# Side-chain swaps in an antibody Fv against a winged helix-turn-helix regulator

The target is a winged helix-turn-helix transcriptional regulator from *Alicyclobacillus*.

Target sequence: MMAAKQTALSERQLDVLNCIKEHVQANGYPPTTREIGEILNMKSTSTVHQHLGRLRDKGYVDWIDGAPRTLRIVK

Starting Fv, numbered sequentially along each chain: VH: EVKLEESGGGLVQPGGSMKLSCAASGFDFEDYVMDWVRQSPEKGLEWVAEIKSEEGGYATNYAESVKGRFTISRDDSRSVVYLQMNNLKPEDTGIYYCTGIQFYYWGQGTTLTVSS VL: DIVLTQSPASLAVSLGQRATISCRASESVTHGKLILLNWFQQKAGQPPKFLIYAASKLRSGVPARFSGSGSGTDFSLIIHPVEEDDTAVYFCQQLLRLPLTFGGGTKLEIK

This is the structural model for those sequences.
Amino acid sequence: MMAAKQTALSERQLDVLNCIKEHVQANGYPPTTREIGEILNMKSTSTVHQHLGRLRDKGYVDWIDGAPRTLRIVK
Amino acid sequence: EVKLEESGGGLVQPGGSMKLSCAASGFDFEDYVMDWVRQSPEKGLEWVAEIKSEEGGYATNYAESVKGRFTISRDDSRSVVYLQMNNLKPEDTGIYYCTGIQFYYWGQGTTLTVSS
Amino acid sequence: DIVLTQSPASLAVSLGQRATISCRASESVTHGKLILLNWFQQKAGQPPKFLIYAASKLRSGVPARFSGSGSGTDFSLIIHPVEEDDTAVYFCQQLLRLPLTFGGGTKLEIK
């Protein structure tokens, strides 16, 4: 019998989640992937997308594929 | 301060053409999907078209009623979105709004009248 | 297309009372936990003004007397207490699927 694997948010995933929360609180709408990258000094929107994907898998955010303006914090 | 300002509306005969412009300022225009939404007494608010950012490949989508007649485009260096409208019909009459930042900001609108 | 049906078409409410505006969608506009319904206010001669996203979340700067609720197909906008400045037409909008669609609007008048 194998133990269930548990995962937690990495420091960078938590940074992305907090960036979204803070941007929504300040402006009323989520940041773009470019804005997240600029705020967190990430050189690639691909890296931002990877973190968003992991946050989605863990149920913190969601969106409709191909519709980036549907991004929301859901947890 | 975010501003969106439409221009180019007016009176045109059925079958005619018109090009609308929307000048944007106060935000990173190139990062956002931009939309045109029109309003008439008969149909209310009606989504017309969207154009995605460079990250979204500048992909476009249209309401069925305007497909093949209208073309949305953008010039990120000038922060302008356009709507080229061809083969205009009386039912295209209305106020045309440019909207962005996930519909949080709207221009004042420009009026198109299609009439004989 | 997802049709949004608002009711009533118009209502008159006394100053300080409660206004309730309904928006019913022909299909669910909720996908899992994602609720893709917005509310807008439009005063005469002005463009729509964004009020509420995700059915219930107020845009920064919108007064707390505005609230929204609902999920799936049934949504409500509540204004309490109603103030003179609230005279406007109110629209719901769905963002789940293209074409994006709006409700027909509800005109609110203050008695």

All structures and binding outcomes described here are computed predictions, not measurements.

## Trial 1. Light-chain L34I+Y53M+L95Y

The starting design is the first reference. Its light-chain Leu34 lies against target Asp62, Trp63, Ile64 and Arg72, light-chain Tyr53 meets the same arginine, and light-chain Leu95 grazes target Thr70 and Arg72. Swapping all three leaves predicted affinity about level, and the reference stands.

Light-chain Tyr95 packs against both target neighbors and hydrogen-bonds to Arg72, Met53 keeps its contact, and Ile34 loses target Ile64. Heavy-chain Asp28 and Val33 pick up target Arg34 and Arg69, respectively. Gains and losses may cancel.

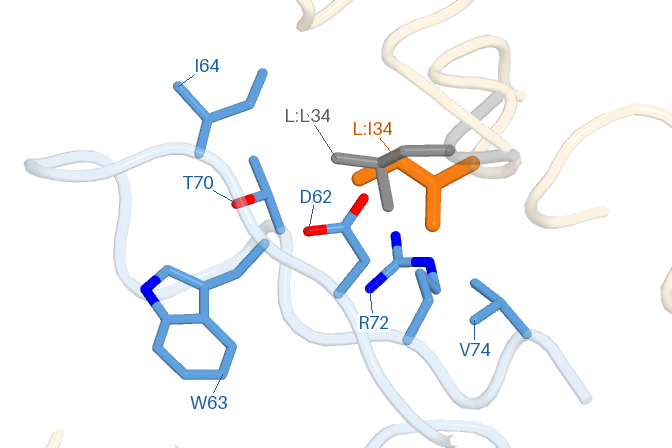
Light-chain L34I is shown with the old side chain gray, the new one orange, and target residues, including Asp62, Trp63, Ile64 and Arg72, blue. Dashes in these pictures mark polar contacts in a single prediction; the text follows the consensus of the predictions, so the two can differ.

## Trial 2. Heavy-chain I101W+Y105Q and light-chain L34Y

Heavy-chain Ile101 rests on target Tyr29, which heavy-chain Tyr105 only brushes, and light-chain Leu34 covers the patch around target Trp63. The modelled interaction gets much weaker, and the swaps are discarded.

The variant cannot be placed reliably. Larger rings at heavy-chain 101 and light-chain 34 may crowd the interface, but no swap is isolated.

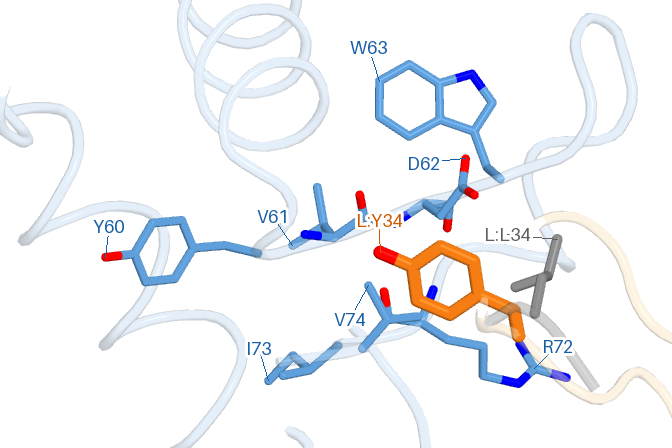
Light-chain L34Y is overlaid on the reference pose near target Asp62, Trp63, Arg72 and Val74.

## Trial 3. Heavy-chain Y104F

In CDR-H3, Tyr104 lies against target Gly28 and Tyr29 and hydrogen-bonds to the glycine's backbone. Removing its hydroxyl is computed to be neutral, so the reference is unchanged.

The ring keeps both packing partners, and heavy-chain Val33 gains contact with target Arg69. The hydrogen bond appears dispensable.

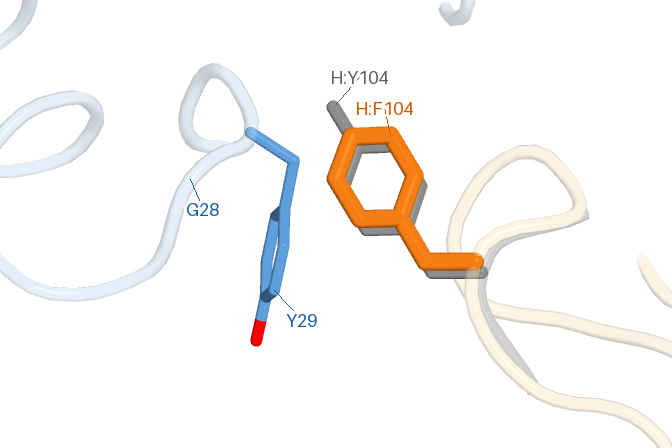
Heavy-chain Y104F appears beside target Gly28 and Tyr29.

## Trial 4. Heavy-chain Y32R and light-chain L34G+L95D

Heavy-chain Tyr32, in CDR-H1, touches target Thr32 and hydrogen-bonds to target Glu35. Light-chain Leu34 and, marginally, Leu95 adjoin target Arg72. Predicted affinity falls, and the reference stays.

No dependable pose emerges. Trading three largely nonpolar side chains for charges and a glycine plausibly costs packing, though their separate effects are unknown.

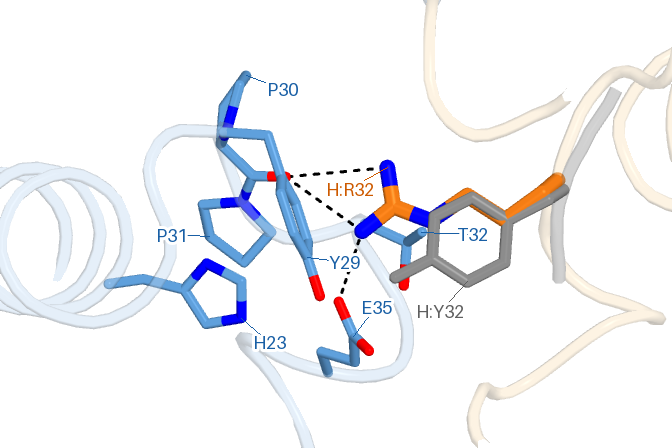
Heavy-chain Y32R is drawn with target Tyr29, Pro30, Thr32 and Glu35.

## Trial 5. Heavy-chain Y104F and light-chain G32R

The swap beside target Gly28 and Tyr29 returns, joined by one at CDR-L1 Gly32, which has no stable target contact. The pair is computed to be favorable and gives a new reference.

Light-chain Arg32 forms a salt bridge with target Asp62, despite the nearby positive charge of target Arg56. Heavy-chain Phe104 packs as in trial 3. Because Y104F alone is neutral, the arginine probably supplies the gain.

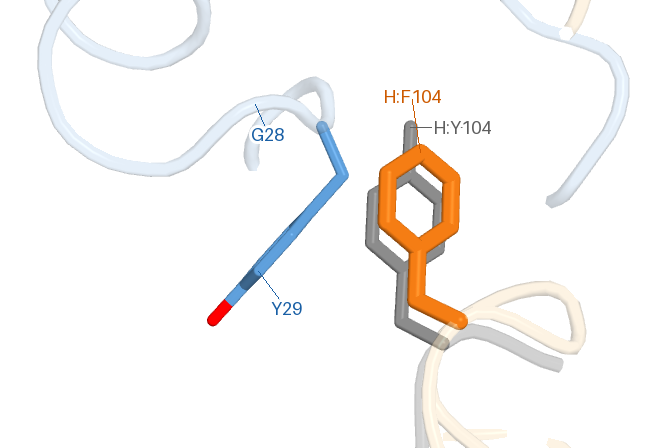
Target Gly28 and Tyr29 are shown next to heavy-chain Y104F.

## Trial 6. Heavy-chain F104L

Leucine replaces the ring lying on target Gly28 and Tyr29. The modelled interaction hardly changes, and phenylalanine is retained.

Heavy-chain Leu104 holds only target Tyr29, suggesting that nonpolar contact with this tyrosine suffices.

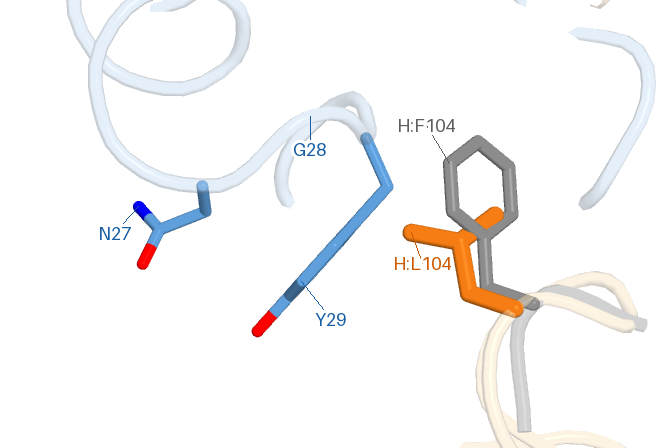
Heavy-chain F104L is shown with target Asn27, Gly28 and Tyr29.

## Trial 7. Heavy-chain D28N+I101P and light-chain H31Y

Heavy-chain Asp28 sits near the similarly charged target Glu35, heavy-chain Ile101 contacts target Tyr29, and light-chain His31 contacts target Ile64. Predicted affinity rises, and all three swaps enter the reference.

Heavy-chain Asn28 touches and hydrogen-bonds to target Glu35, against which heavy-chain Tyr32 now also packs. The new proline and tyrosine keep their predecessors' partners, while light-chain Leu34 and Leu96 lose target Ile64. Turning repulsion into a hydrogen bond could explain the gain, as could proline stiffening CDR-H3; the trial cannot apportion credit.

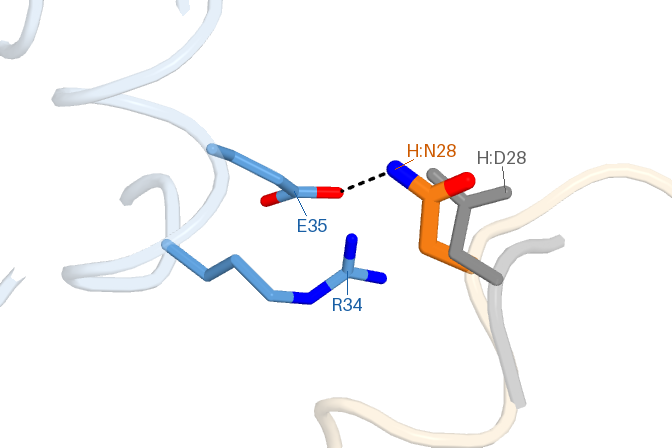
Heavy-chain D28N appears with target Arg34 and Glu35.

## Trial 8. Light-chain K33R

Lys33 of CDR-L1 leans on target Val74. With arginine, predicted affinity holds steady, and the swap is not kept.

The arginine retains that contact, reaches target Gly59 and hydrogen-bonds to its backbone. Competition from water may leave this bond with little net value.

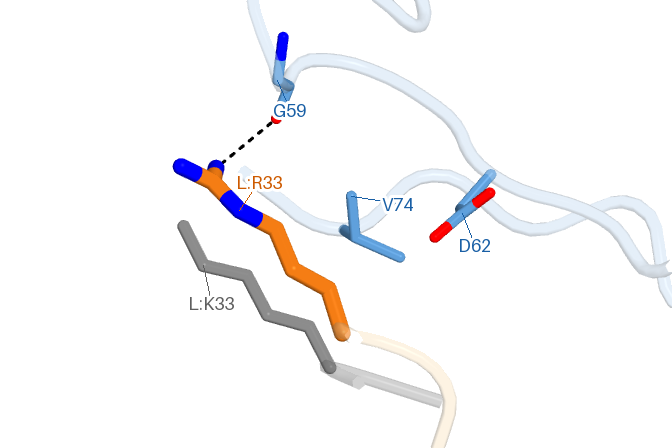
Light-chain K33R is drawn near target Gly59, Asp62 and Val74.

## Trial 9. Light-chain L95I

Leu95 of CDR-L3 only skims target Thr70 and Arg72. Its isomer makes no appreciable difference to the modelled interaction, so leucine remains.

The isoleucine is similarly peripheral to target Arg69, Thr70 and Arg72, probably too distant for branching to matter.

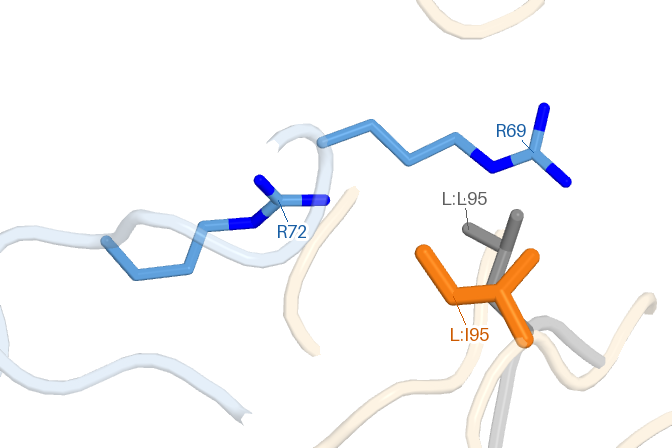
Light-chain L95I is shown beside target Arg69 and Arg72.

## Trial 10. Heavy-chain E30D

In the reference, Glu30 of CDR-H1 forms a salt bridge with target Arg34. Shortening it is computed to be neutral, and glutamate stays.

The aspartate makes no lasting contact. The lost bridge may be redundant, since heavy-chain Asp31 also pairs with that arginine.

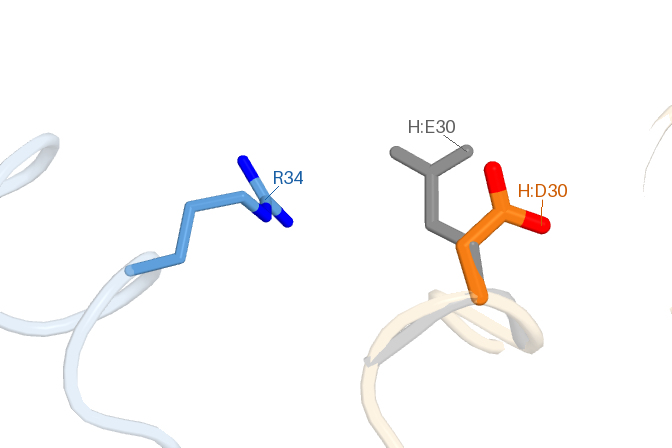
Heavy-chain E30D appears with target Arg34.

## Trial 11. Heavy-chain Y32F and light-chain L34F

Heavy-chain Tyr32 now sits among target Tyr29, Thr32 and Glu35, hydrogen-bonding to the last. Light-chain Leu34 meets target Asp62, Trp63 and Arg72. Predicted affinity falls sharply with both phenylalanines, and neither is adopted.

The pose is too uncertain to assign contacts. The missing hydroxyl, the added light-chain bulk, or both may be responsible.

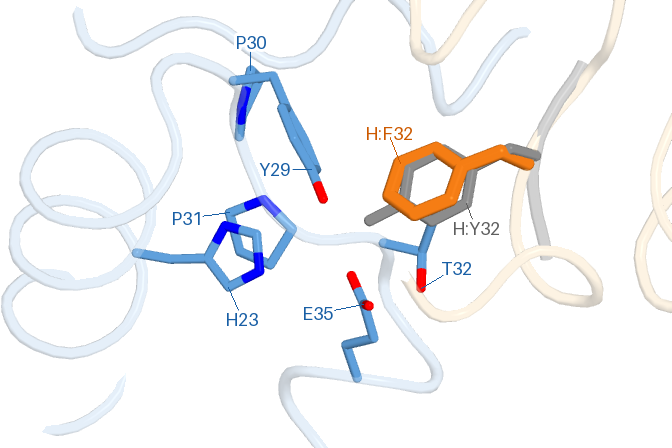
Heavy-chain Y32F is shown among target Tyr29, Pro30, Thr32 and Glu35.

## Trial 12. Heavy-chain Y32I+D35Y

Heavy-chain Tyr32 bonds to target Glu35, while heavy-chain Asp35 forms a salt bridge with target Arg69. Replacing them is computed to be strongly unfavorable, and the reference holds.

No reliable arrangement is found. Isoleucine cannot make the side-chain hydrogen bond and tyrosine lacks the negative charge, so either loss could contribute.

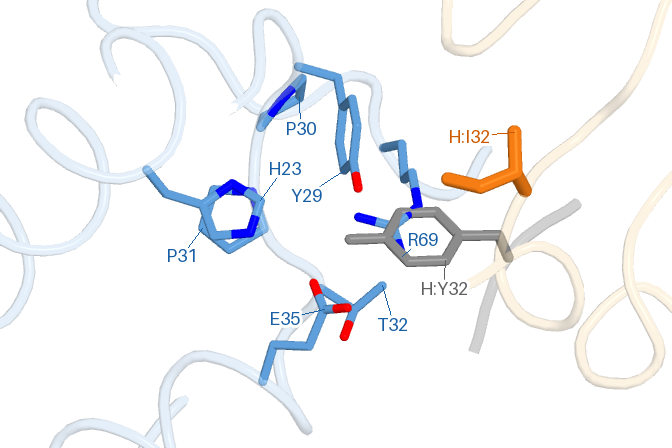
Heavy-chain Y32I is drawn with target Tyr29, Thr32, Glu35 and Arg69.

## Trial 13. Heavy-chain Y32F+Y105S

The tyrosine bonded to target Glu35 is swapped together with heavy-chain Tyr105, which grazes target Asn27 and Tyr29. The modelled interaction gets weaker, so both tyrosines stay.

Heavy-chain Phe32 preserves the packing but loses the hydrogen bond, and Ser105 makes no persistent contact. The missing bond is a plausible cause, although the serine may share responsibility. The larger fall in trial 11 suggests that light-chain L34F carries its own cost.

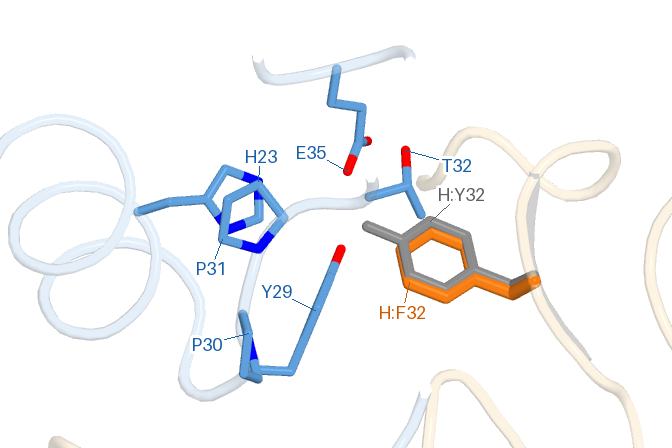
Target His23, Tyr29, Thr32 and Glu35 are drawn around heavy-chain Y32F.

## Trial 14. Heavy-chain P101R

Pro101 of CDR-H3 rests against target Tyr29. Arginine produces a large fall in predicted affinity and is rejected.

It keeps that contact, hydrogen-bonds to the tyrosine and forms a salt bridge with target Glu35. However, heavy-chain Asn28 loses its hold on that glutamate, and heavy-chain Tyr32 loses target Tyr29. The long side chain apparently disrupts more than it adds.

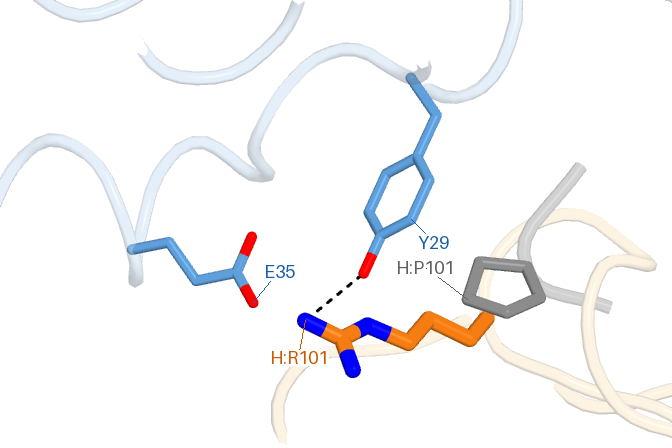
Heavy-chain P101R appears with target Tyr29 and Glu35.

## Trial 15. Heavy-chain Q102G

Gln102 of CDR-H3 lies against target Arg69. When its side chain is removed, the modelled interaction gets stronger, and the variant becomes the reference.

Glycine scarcely reaches the arginine, so its contacts do not explain the gain. It may relieve crowding or let the loop settle differently.

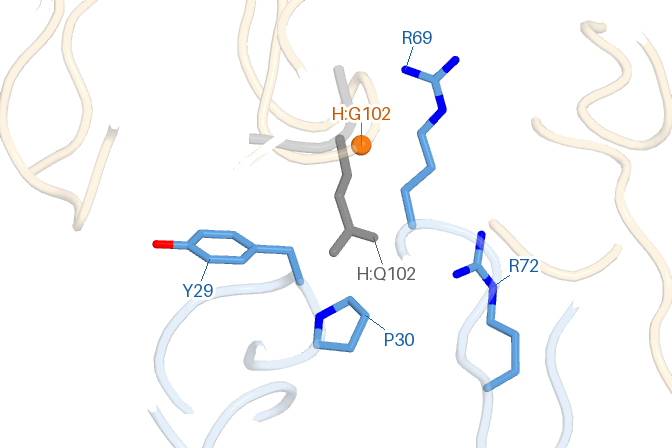
Heavy-chain Q102G is shown with target Tyr29, Pro30, Arg69 and Arg72.

## The resulting design and what the predictions favor

The best design carries heavy-chain D28N+I101P+Q102G+Y104F and light-chain H31Y+G32R. Its predicted affinity is far above that of the start, and its interface is modelled with moderate confidence.

Final sequence: VH: EVKLEESGGGLVQPGGSMKLSCAASGFNFEDYVMDWVRQSPEKGLEWVAEIKSEEGGYATNYAESVKGRFTISRDDSRSVVYLQMNNLKPEDTGIYYCTGPGFFYWGQGTTLTVSS VL: DIVLTQSPASLAVSLGQRATISCRASESVTYRKLILLNWFQQKAGQPPKFLIYAASKLRSGVPARFSGSGSGTDFSLIIHPVEEDDTAVYFCQQLLRLPLTFGGGTKLEIK

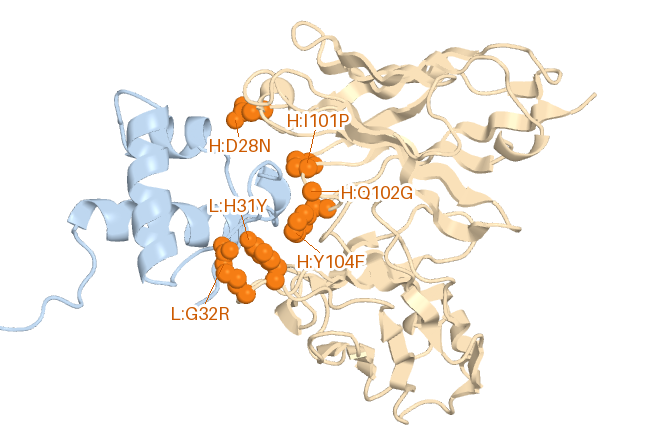
The final complex shows the target in pale blue, the binder in pale orange, and side chains that differ from the start as orange spheres.

Around target Tyr29 and Glu35, the predictions favor heavy-chain Tyr32, which in the final model hydrogen-bonds to the glutamate and the backbone of target Pro30. Beside it belong a neutral donor at heavy-chain 28 and a compact nonpolar residue at 101, although asparagine and proline are supported only as part of a combined swap. Heavy-chain 104 accepts tyrosine, phenylalanine or leucine, and 102 prefers glycine to glutamine.

Charged target residues are met by opposite charges: Asp62 by light-chain Arg32, Arg34 by heavy-chain Asp31, and Arg69 by heavy-chain Asp35 and Glu50, with Phe103 packed alongside. Hydrogen bonds from heavy-chain Lys52 and Glu55 persist but are untested. Light-chain Tyr31 and Leu36 cover target Ile64, and a medium aliphatic residue at light-chain 34 appears to suit the patch around target Trp63.

The clearest thing to avoid is arginine at heavy-chain 101. Combined swaps also argue against tryptophan there, against replacing heavy-chain Tyr32, Asp35 or Tyr105, and against a ring or glycine at light-chain 34. An extra polar contact does not by itself raise predicted affinity, particularly when it displaces existing ones.